An aspartate sits on a helix of this target, a UPF0058 family protein from Haloarculaceae, with an arginine and a lysine just before it and another lysine one turn beyond. An antibody Fv approaching this site meets opposite charges at close quarters.

Target sequence: MRKQELIHIHSLLVVTRQHLAEQADIEIPADAFDGYDDSGIGPTAIAERKDAHKAAVHQLLDGFQTTLNTHKKSADALTPSSESVDASPAQSS

Starting Fv: VH: QVQLQESGAEVMKPGASVKISCKATGYTFTDNEMEWVKQRPGHGLEWIGEIDPEYGETYYNEKFKGKATFTADTSSNTAYMQLSSLTSEDSAVYYCARLEYLVMYWGQGTTLTVSS VL: DIELTQSPATLSVTPGDSVSLSCRASQSVNRILHWYQQKSHESPRLLIKYAKTLESGIPSRFSGSGSGTDFTLSINSVETEDFGMYFCQQMYFRPPTFGGGTKLEIK

Predicted structure:
Amino acid sequence: MRKQELIHIHSLLVVTRQHLAEQADIEIPADAFDGYDDSGIGPTAIAERKDAHKAAVHQLLDGFQTTLNTHKKSADALTPSSESVDASPAQSS
Amino acid sequence: QVQLQESGAEVMKPGASVKISCKATGYTFTDNEMEWVKQRPGHGLEWIGEIDPEYGETYYNEKFKGKATFTADTSSNTAYMQLSSLTSEDSAVYYCARLEYLVMYWGQGTTLTVSS
Amino acid sequence: DIELTQSPATLSVTPGDSVSLSCRASQSVNRILHWYQQKSHESPRLLIKYAKTLESGIPSRFSGSGSGTDFTLSINSVETEDFGMYFCQQMYFRPPTFGGGTKLEIK
């Protein structure tokens, strides 16, 4: 992949993260994007080497994957496997 | 698993040229830049430059422009560095290193001795 | 070029001592600073990446800290296998540069 293509992807992923952070029903884990934030390499660093943008994209994708996995666990916990008996309105799961 | 195997030690005369090879195994050769580093006692570690084997793009430390030339052969998964017009200052250990997310993973090094 | 100044140049210690090695950059390299160990006649071995992240397979007695210009490698309770050279390396600016090294030797 060319460096400019990586910079475009990097920029789009930053915007995507911002959009997700603004959604009321999406909870981003506090440390999901620590790898990205700790690198100090943003999409405007166009003079940085190609591998710097590759690393940034990888860290952003890891943050998205962590967020999606956490959201999936929360959704799965809200829909546990059913038991056939109706006597448990006080049950939680 | 991932390995970089450099060519063997070289003894050369001043004015000659040498070509050091770095064979990559255990990963897709075109996925990562290959870095080259020089080490001399008393001068530490110096970055020579890099090659992107996917596109053949090269970047050289200004100090080594005209001294070092990088090539890559994707059919044999091998990177090469040629050093020209050898002098005693070129006597050193030369490393190739795979670049992965700004981290270097090093080959075993090639010792070059330039003596008259 | 970014100058990395390592101190001290030599550390003489007894096994079991805890030590800290300093690396100072001439301008901010953010957290794109790595620590390598090099023993005699061996290639550099990655210990710490991105200032503080321990590489897989490296003992937990190694740790890194710092950001910007001041970085520290710490070894809690030095073992005999830890003696050798230690280098910091910045990968934020081109060209990447290395510190002059700290030699850790037995007292």

All structures here are models, and every verdict on binding is a prediction drawn from the modeled interface, not a measurement. Residues are numbered sequentially along each chain, without an antibody numbering scheme.

The aspartate is target Asp51, and heavy-chain CDR-H3 lies against it. Heavy-chain Glu50 forms a salt bridge with target Arg49, heavy-chain Asp52 with target Lys50, and heavy-chain Glu33 with target Lys54. CDR-H2 also reaches the target's N-terminus, while the light chain meets target Asp38 and Ser39. Each step edits the parent sequence, the best design up to that point.

The first step is heavy-chain Leu102Gly, in CDR-H3. The leucine packs against target Arg49, Asp51 and Ala52, and its backbone hydrogen-bonds to that aspartate. As a result of the edit, predicted affinity holds, and the parent sequence stays. Glycine gives up the packing but keeps the hydrogen bond, which suggests that the main chain does much of the work here.

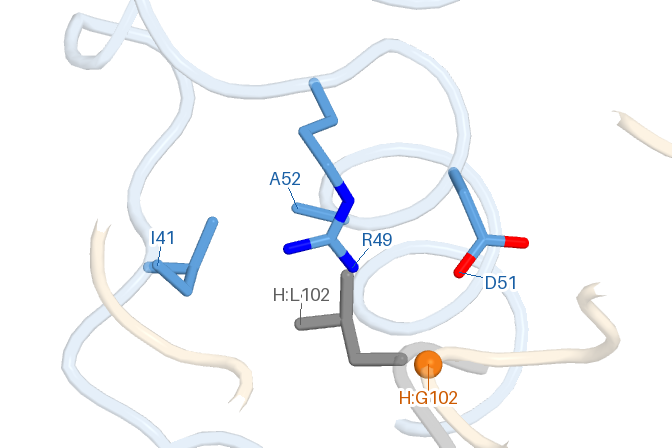
Heavy-chain Leu102Gly near target Arg49, Asp51 and Ala52, with the old side chain gray, the new one orange and target residues blue. Only one of the repeated predictions is pictured each time, with dashes for its possible hydrogen bonds; a bond that most other predictions lack is treated as absent in the text.

Heavy-chain Tyr101Leu and Leu102Met come together. The tyrosine rests on target Lys54, Ala55 and His58 and, like the leucine, makes a backbone hydrogen bond to target Asp51. The predicted consequence is preserved binding, so neither edit is kept. Both replacements reproduce the old contacts, as hydrophobic side chains plausibly can. Elsewhere, heavy-chain Glu33 trades its salt bridge for a hydrogen bond to the backbone of target Asp51, and heavy-chain Tyr55 stops packing on target Met1.

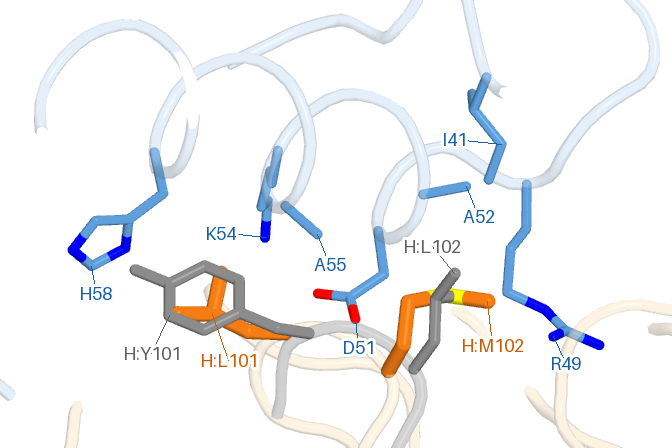
Heavy-chain Tyr101Leu and Leu102Met beside target Arg49, Asp51, Ala52, Lys54, Ala55 and His58.

Heavy-chain Glu100Arg reverses a CDR-H3 charge that only grazes target Asp51. Applied to this binder, the edit is predicted to be beneficial, and it enters the parent sequence. The arginine is just as peripheral and forms no salt bridge. The gain may come from removing a negative charge near the aspartate.

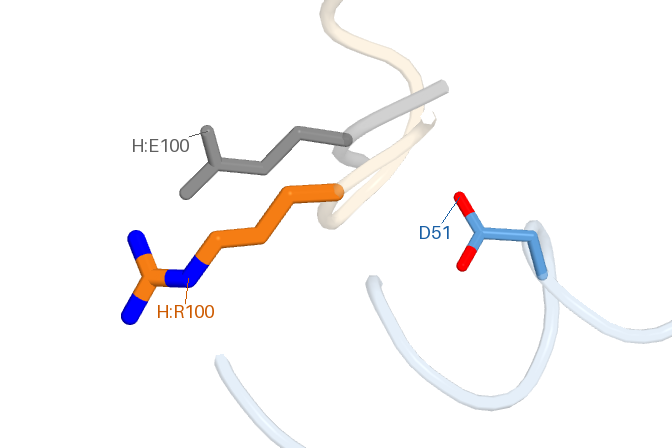
Heavy-chain Glu100Arg near target Asp51.

The next step combines heavy-chain Leu99Lys with light-chain Arg31Leu. The leucine packs on target Asp51, while the arginine, in CDR-L1, lies against target Asp38 and forms a salt bridge with it. As a result of the pair, predicted affinity falls sharply, and both edits are dropped. The model cannot place this variant reliably. Burying a lysine or losing the salt bridge could be costly, but the two effects cannot be separated.

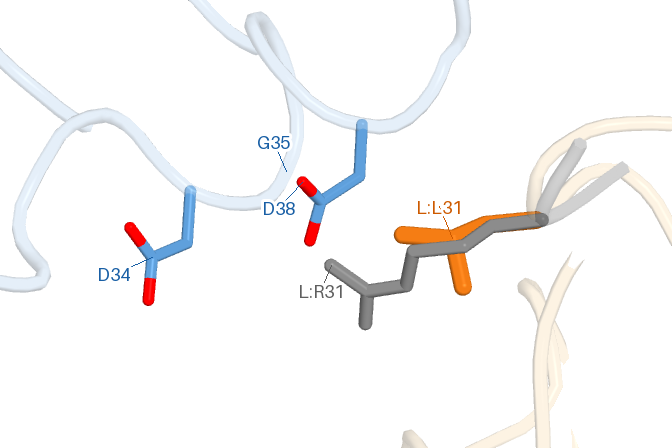
Light-chain Arg31Leu, laid onto the parent's pose, near target Asp34, Gly35 and Asp38.

In CDR-L3, light-chain Phe93Gly accompanies Arg94Trp. The phenylalanine has no stable contact with the target, and the arginine presses against target Arg49, positive charge beside positive charge. The predicted consequence is strengthened binding, and both edits are carried forward. Glycine makes no steady contact either, and tryptophan only brushes target Arg49. Relief of repulsion is a plausible reason, although the glycine may contribute by reshaping the loop.

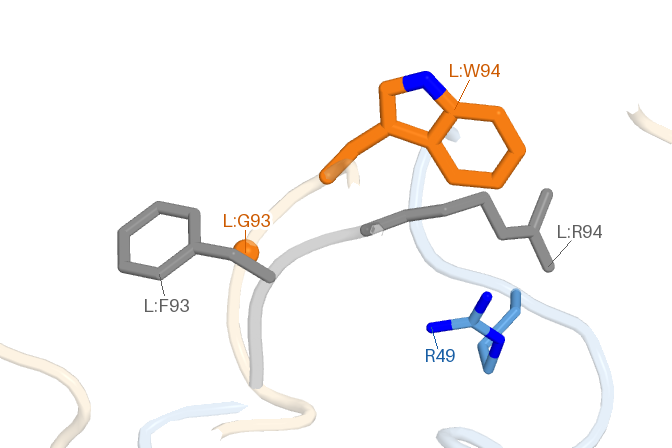
Light-chain Phe93Gly and Arg94Trp near target Arg49.

Heavy-chain Glu54Pro and Tyr55Arg alter CDR-H2. The glutamate pairs with target Lys50 and hydrogen-bonds to the backbone of target Met1. The tyrosine packs on target Met1 and Arg2 and hydrogen-bonds to their backbone. Together the edits are predicted to be detrimental, and they are set aside. Proline makes no lasting contact, and the new arginine lies against the like charge of target Arg2. Lost polar bonds and added repulsion probably share the cost.

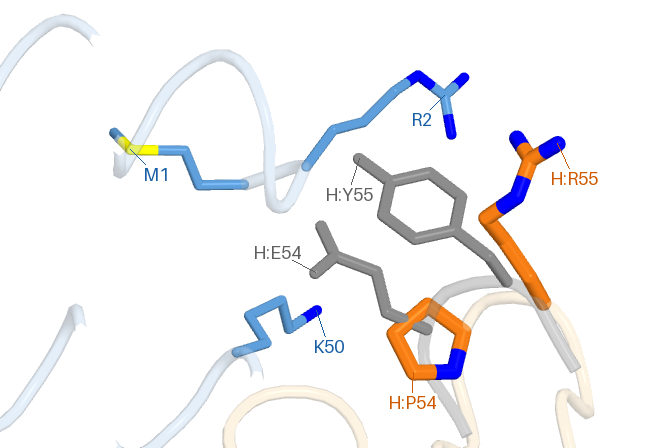
Heavy-chain Glu54Pro and Tyr55Arg with target Met1, Arg2 and Lys50.

Light-chain Arg31Pro replaces the arginine paired with target Asp38. As a result of the edit, predicted affinity is about unchanged, and arginine stays. Proline packs on target Asp38 and Ser39. The salt bridge therefore seems dispensable, at least when this compact ring takes its place.

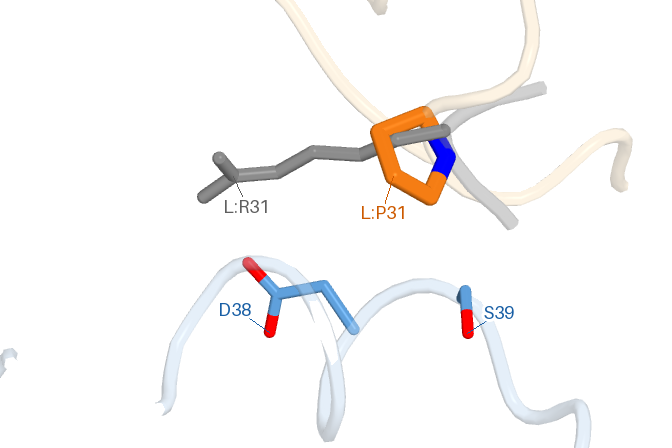
Light-chain Arg31Pro beside target Asp38 and Ser39.

Light-chain Pro95Val changes a CDR-L3 residue with no steady hold on the target. The predicted consequence is greatly strengthened binding, and valine joins the parent sequence. It too stays out of contact, but neighboring light-chain Trp94 now packs on target Arg49, makes a backbone hydrogen bond to it, and hydrogen-bonds to the backbone of target Ala47. Removing proline's constraint probably lets the loop seat the tryptophan, whose flat ring suits an arginine side chain.

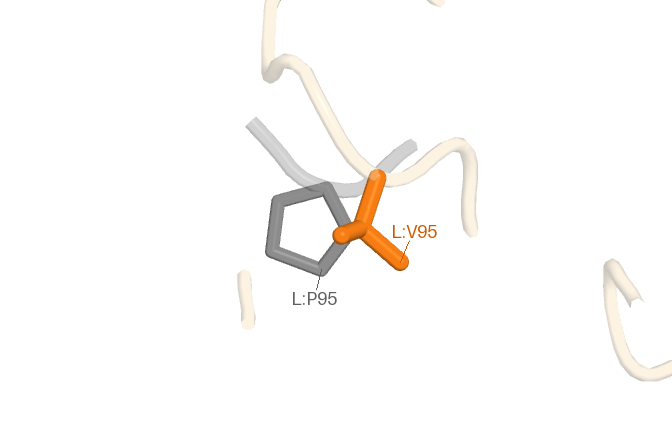
Light-chain Pro95Val, with no target residue close enough to be drawn.

Heavy-chain Glu35His edits a CDR-H1 residue at the fringe of target Arg49. Applied to this binder, it is predicted to be detrimental, and it is not kept. Histidine is equally marginal, but heavy-chain Glu33 moves away from target Asp51 and switches its salt bridge from target Lys54 to Arg49. The original glutamate may help balance the arginine's charge, leaving its neighbor free for the lysine.

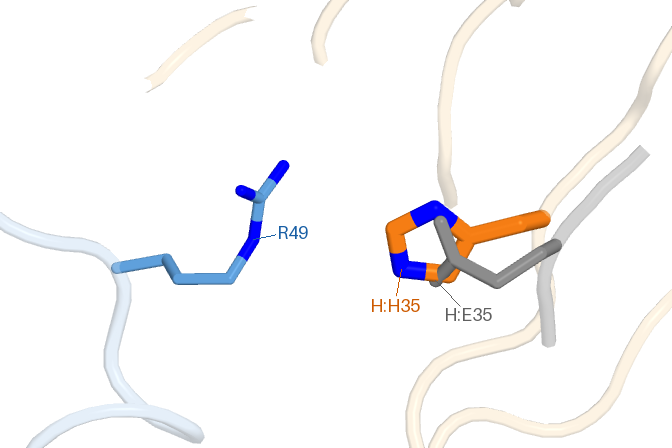
Heavy-chain Glu35His near target Arg49.

Heavy-chain Glu57Lys reverses the CDR-H2 charge that forms a salt bridge with target Arg2. As a result of the edit, predicted affinity holds, and the parent sequence is unchanged. The lysine finds no stable partner, and heavy-chain Tyr55 loses its hydrogen bond to target Met1. The salt bridge apparently adds little, perhaps because it is exposed to water.

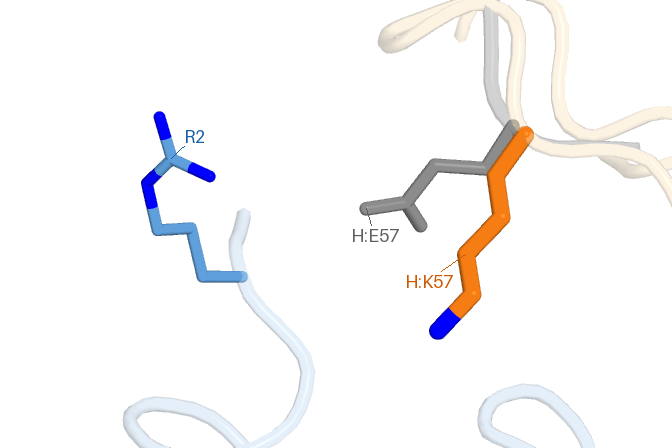
Heavy-chain Glu57Lys near target Arg2.

Heavy-chain Arg100Gln revisits the position that skims target Asp51. The predicted consequence is preserved binding, and arginine remains. Glutamine makes the same faint contact. Since a neutral residue serves about as well, the earlier gain probably owes more to losing the glutamate than to adding a positive charge.

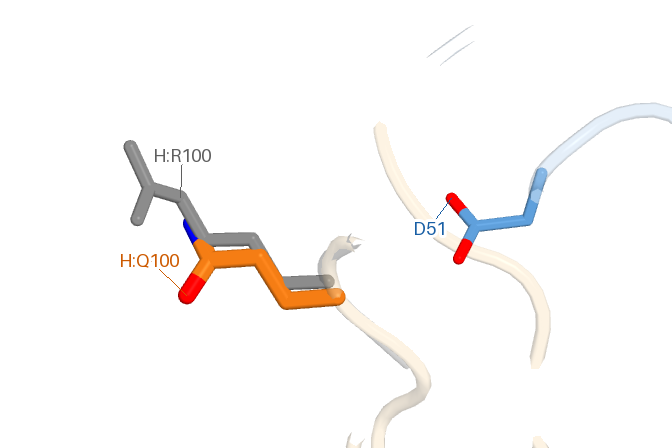
Heavy-chain Arg100Gln near target Asp51.

Heavy-chain Glu33His is paired with light-chain Tyr50Asn, in CDR-L2. The glutamate bridges to target Lys54 while sitting close to target Asp51, and the tyrosine lightly touches target Ala55 and Gln59. The pair is predicted to be detrimental and is discarded. Histidine only grazes target Lys50, and asparagine has no steady contact. Light-chain Trp94 gains packing on target Glu48 but loses its hydrogen bond to target Ala47. These losses seem to outweigh any relief of repulsion, though neither edit can be singled out.

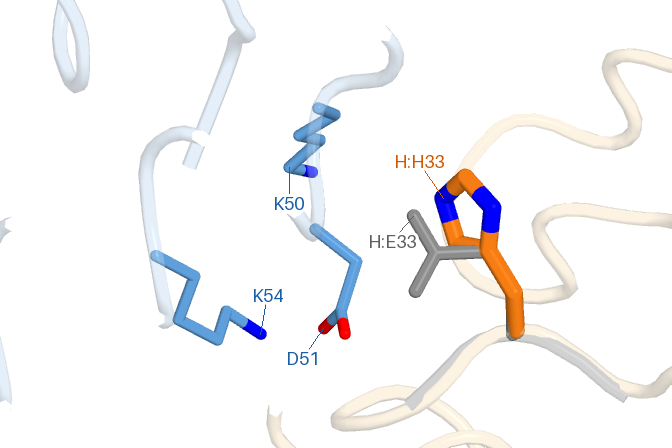
Heavy-chain Glu33His near target Lys50, Asp51 and Lys54.

Heavy-chain Tyr55Ser and light-chain Arg31Phe change the residues lying on the target's N-terminus and on target Asp38, respectively. As a result of these edits, predicted affinity drops steeply, and neither is retained. No dependable binding pose emerges. Proline's tolerance at light-chain position 31 casts suspicion on the lost tyrosine, but a bulky phenylalanine could also be responsible.

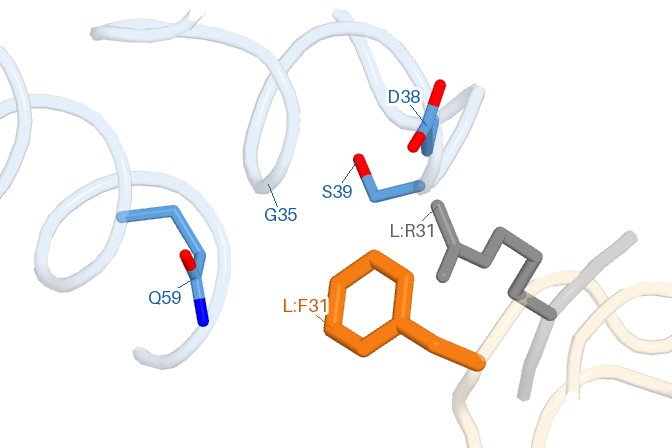
Light-chain Arg31Phe near target Gly35, Asp38, Ser39 and Gln59.

Heavy-chain Tyr101Lys replaces the ring resting on target Lys54, Ala55 and His58. The predicted consequence is greatly weakened binding, so tyrosine stays. Lysine keeps the backbone hydrogen bond to target Asp51 and the packing on target Ala55 and His58, but no longer lies against target Lys54. Because leucine is tolerated in the earlier double edit, the likely problem is a positive charge beside the target's lysine, more than the missing ring.

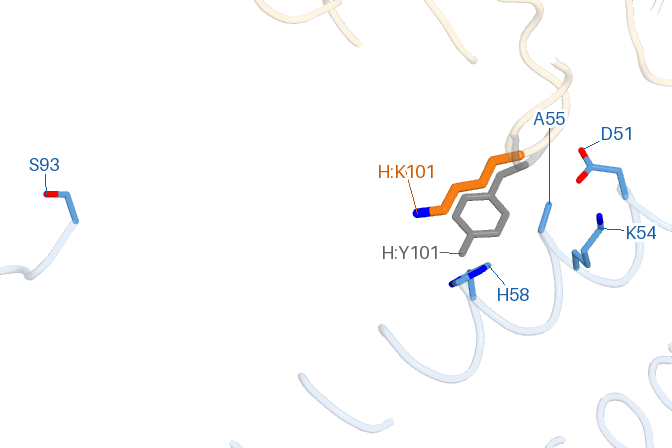
Heavy-chain Tyr101Lys with target Asp51, Lys54, Ala55 and His58.

Heavy-chain Leu102Val shortens a side chain that now packs on target Arg49, Asp51, Ala52 and Ala55. Applied to this binder, the edit is predicted to be strongly detrimental, and leucine is retained. Valine keeps the backbone hydrogen bond but packs only on the alanines, and contact with target Ile41 passes from light-chain Ile32 to Tyr92. Lost packing alone is a poor explanation, since glycine is tolerated in the starting design. Valine's branching next to the backbone may strain the loop, or the evolved parent may depend more on leucine.

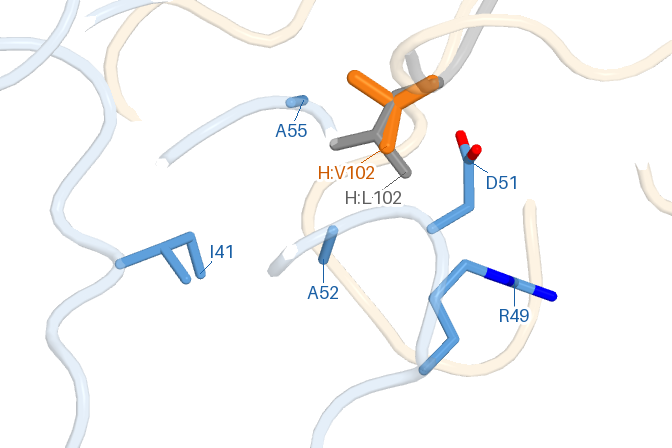
Heavy-chain Leu102Val among target Ile41, Arg49, Asp51, Ala52 and Ala55.

Heavy-chain Tyr55Lys changes, on its own, the residue that packs on and hydrogen-bonds to target Met1 and Arg2. As a result of the edit, predicted affinity decreases sharply, and the parent sequence stands. Lysine loses those contacts and brings a positive charge close to target Arg2. Every variant lacking this tyrosine fares worse, which suggests that its ring and hydrogen bonds anchor the N-terminus.

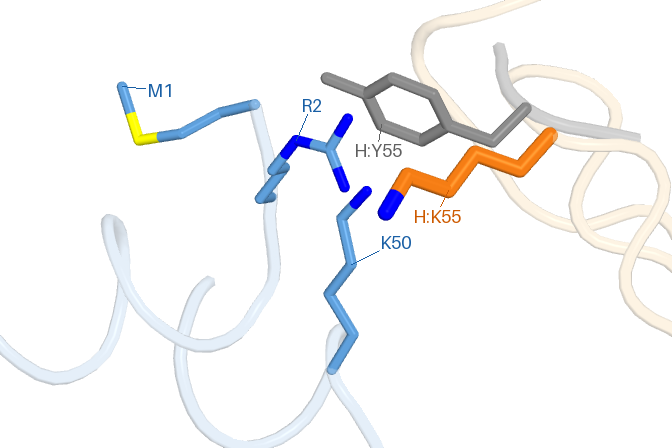
Heavy-chain Tyr55Lys near target Met1, Arg2 and Lys50.

The best design overall carries heavy-chain Glu100Arg and light-chain Phe93Gly, Arg94Trp and Pro95Val. Its interface is modeled with confidence, and it is predicted to bind far better than the starting Fv.

Final Fv: VH: QVQLQESGAEVMKPGASVKISCKATGYTFTDNEMEWVKQRPGHGLEWIGEIDPEYGETYYNEKFKGKATFTADTSSNTAYMQLSSLTSEDSAVYYCARLRYLVMYWGQGTTLTVSS VL: DIELTQSPATLSVTPGDSVSLSCRASQSVNRILHWYQQKSHESPRLLIKYAKTLESGIPSRFSGSGSGTDFTLSINSVETEDFGMYFCQQMYGWVPTFGGGTKLEIK

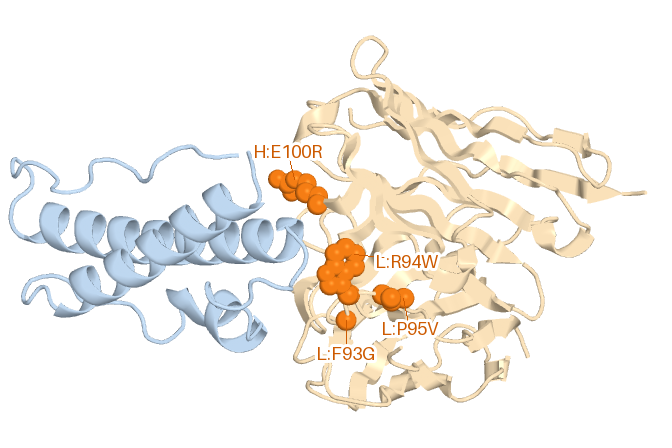
The final complex, with the target pale blue, the binder pale orange and side chains that differ from the start as orange spheres.

The predictions favor a binder that holds target Asp51 through the CDR-H3 backbone, with an uncharged, hydrophobic side chain at heavy-chain position 101 and leucine at 102. They favor tyrosine at heavy-chain position 55 against the N-terminus, and tryptophan at light-chain position 94 against target Arg49, with valine in place of the proline that follows it. Acidic residues at heavy-chain positions 33, 35, 50, 52 and 54 suit the target's basic patch, although only position 35 is tested alone. The salt bridges to target Arg2 and Asp38 appear negotiable.

The predictions argue against positive side chains at heavy-chain positions 55 and 101, and probably at light-chain position 94, where each faces a basic target residue. They also disfavor valine at heavy-chain position 102 and glutamate at heavy-chain position 100, where arginine or glutamine sits more comfortably near target Asp51.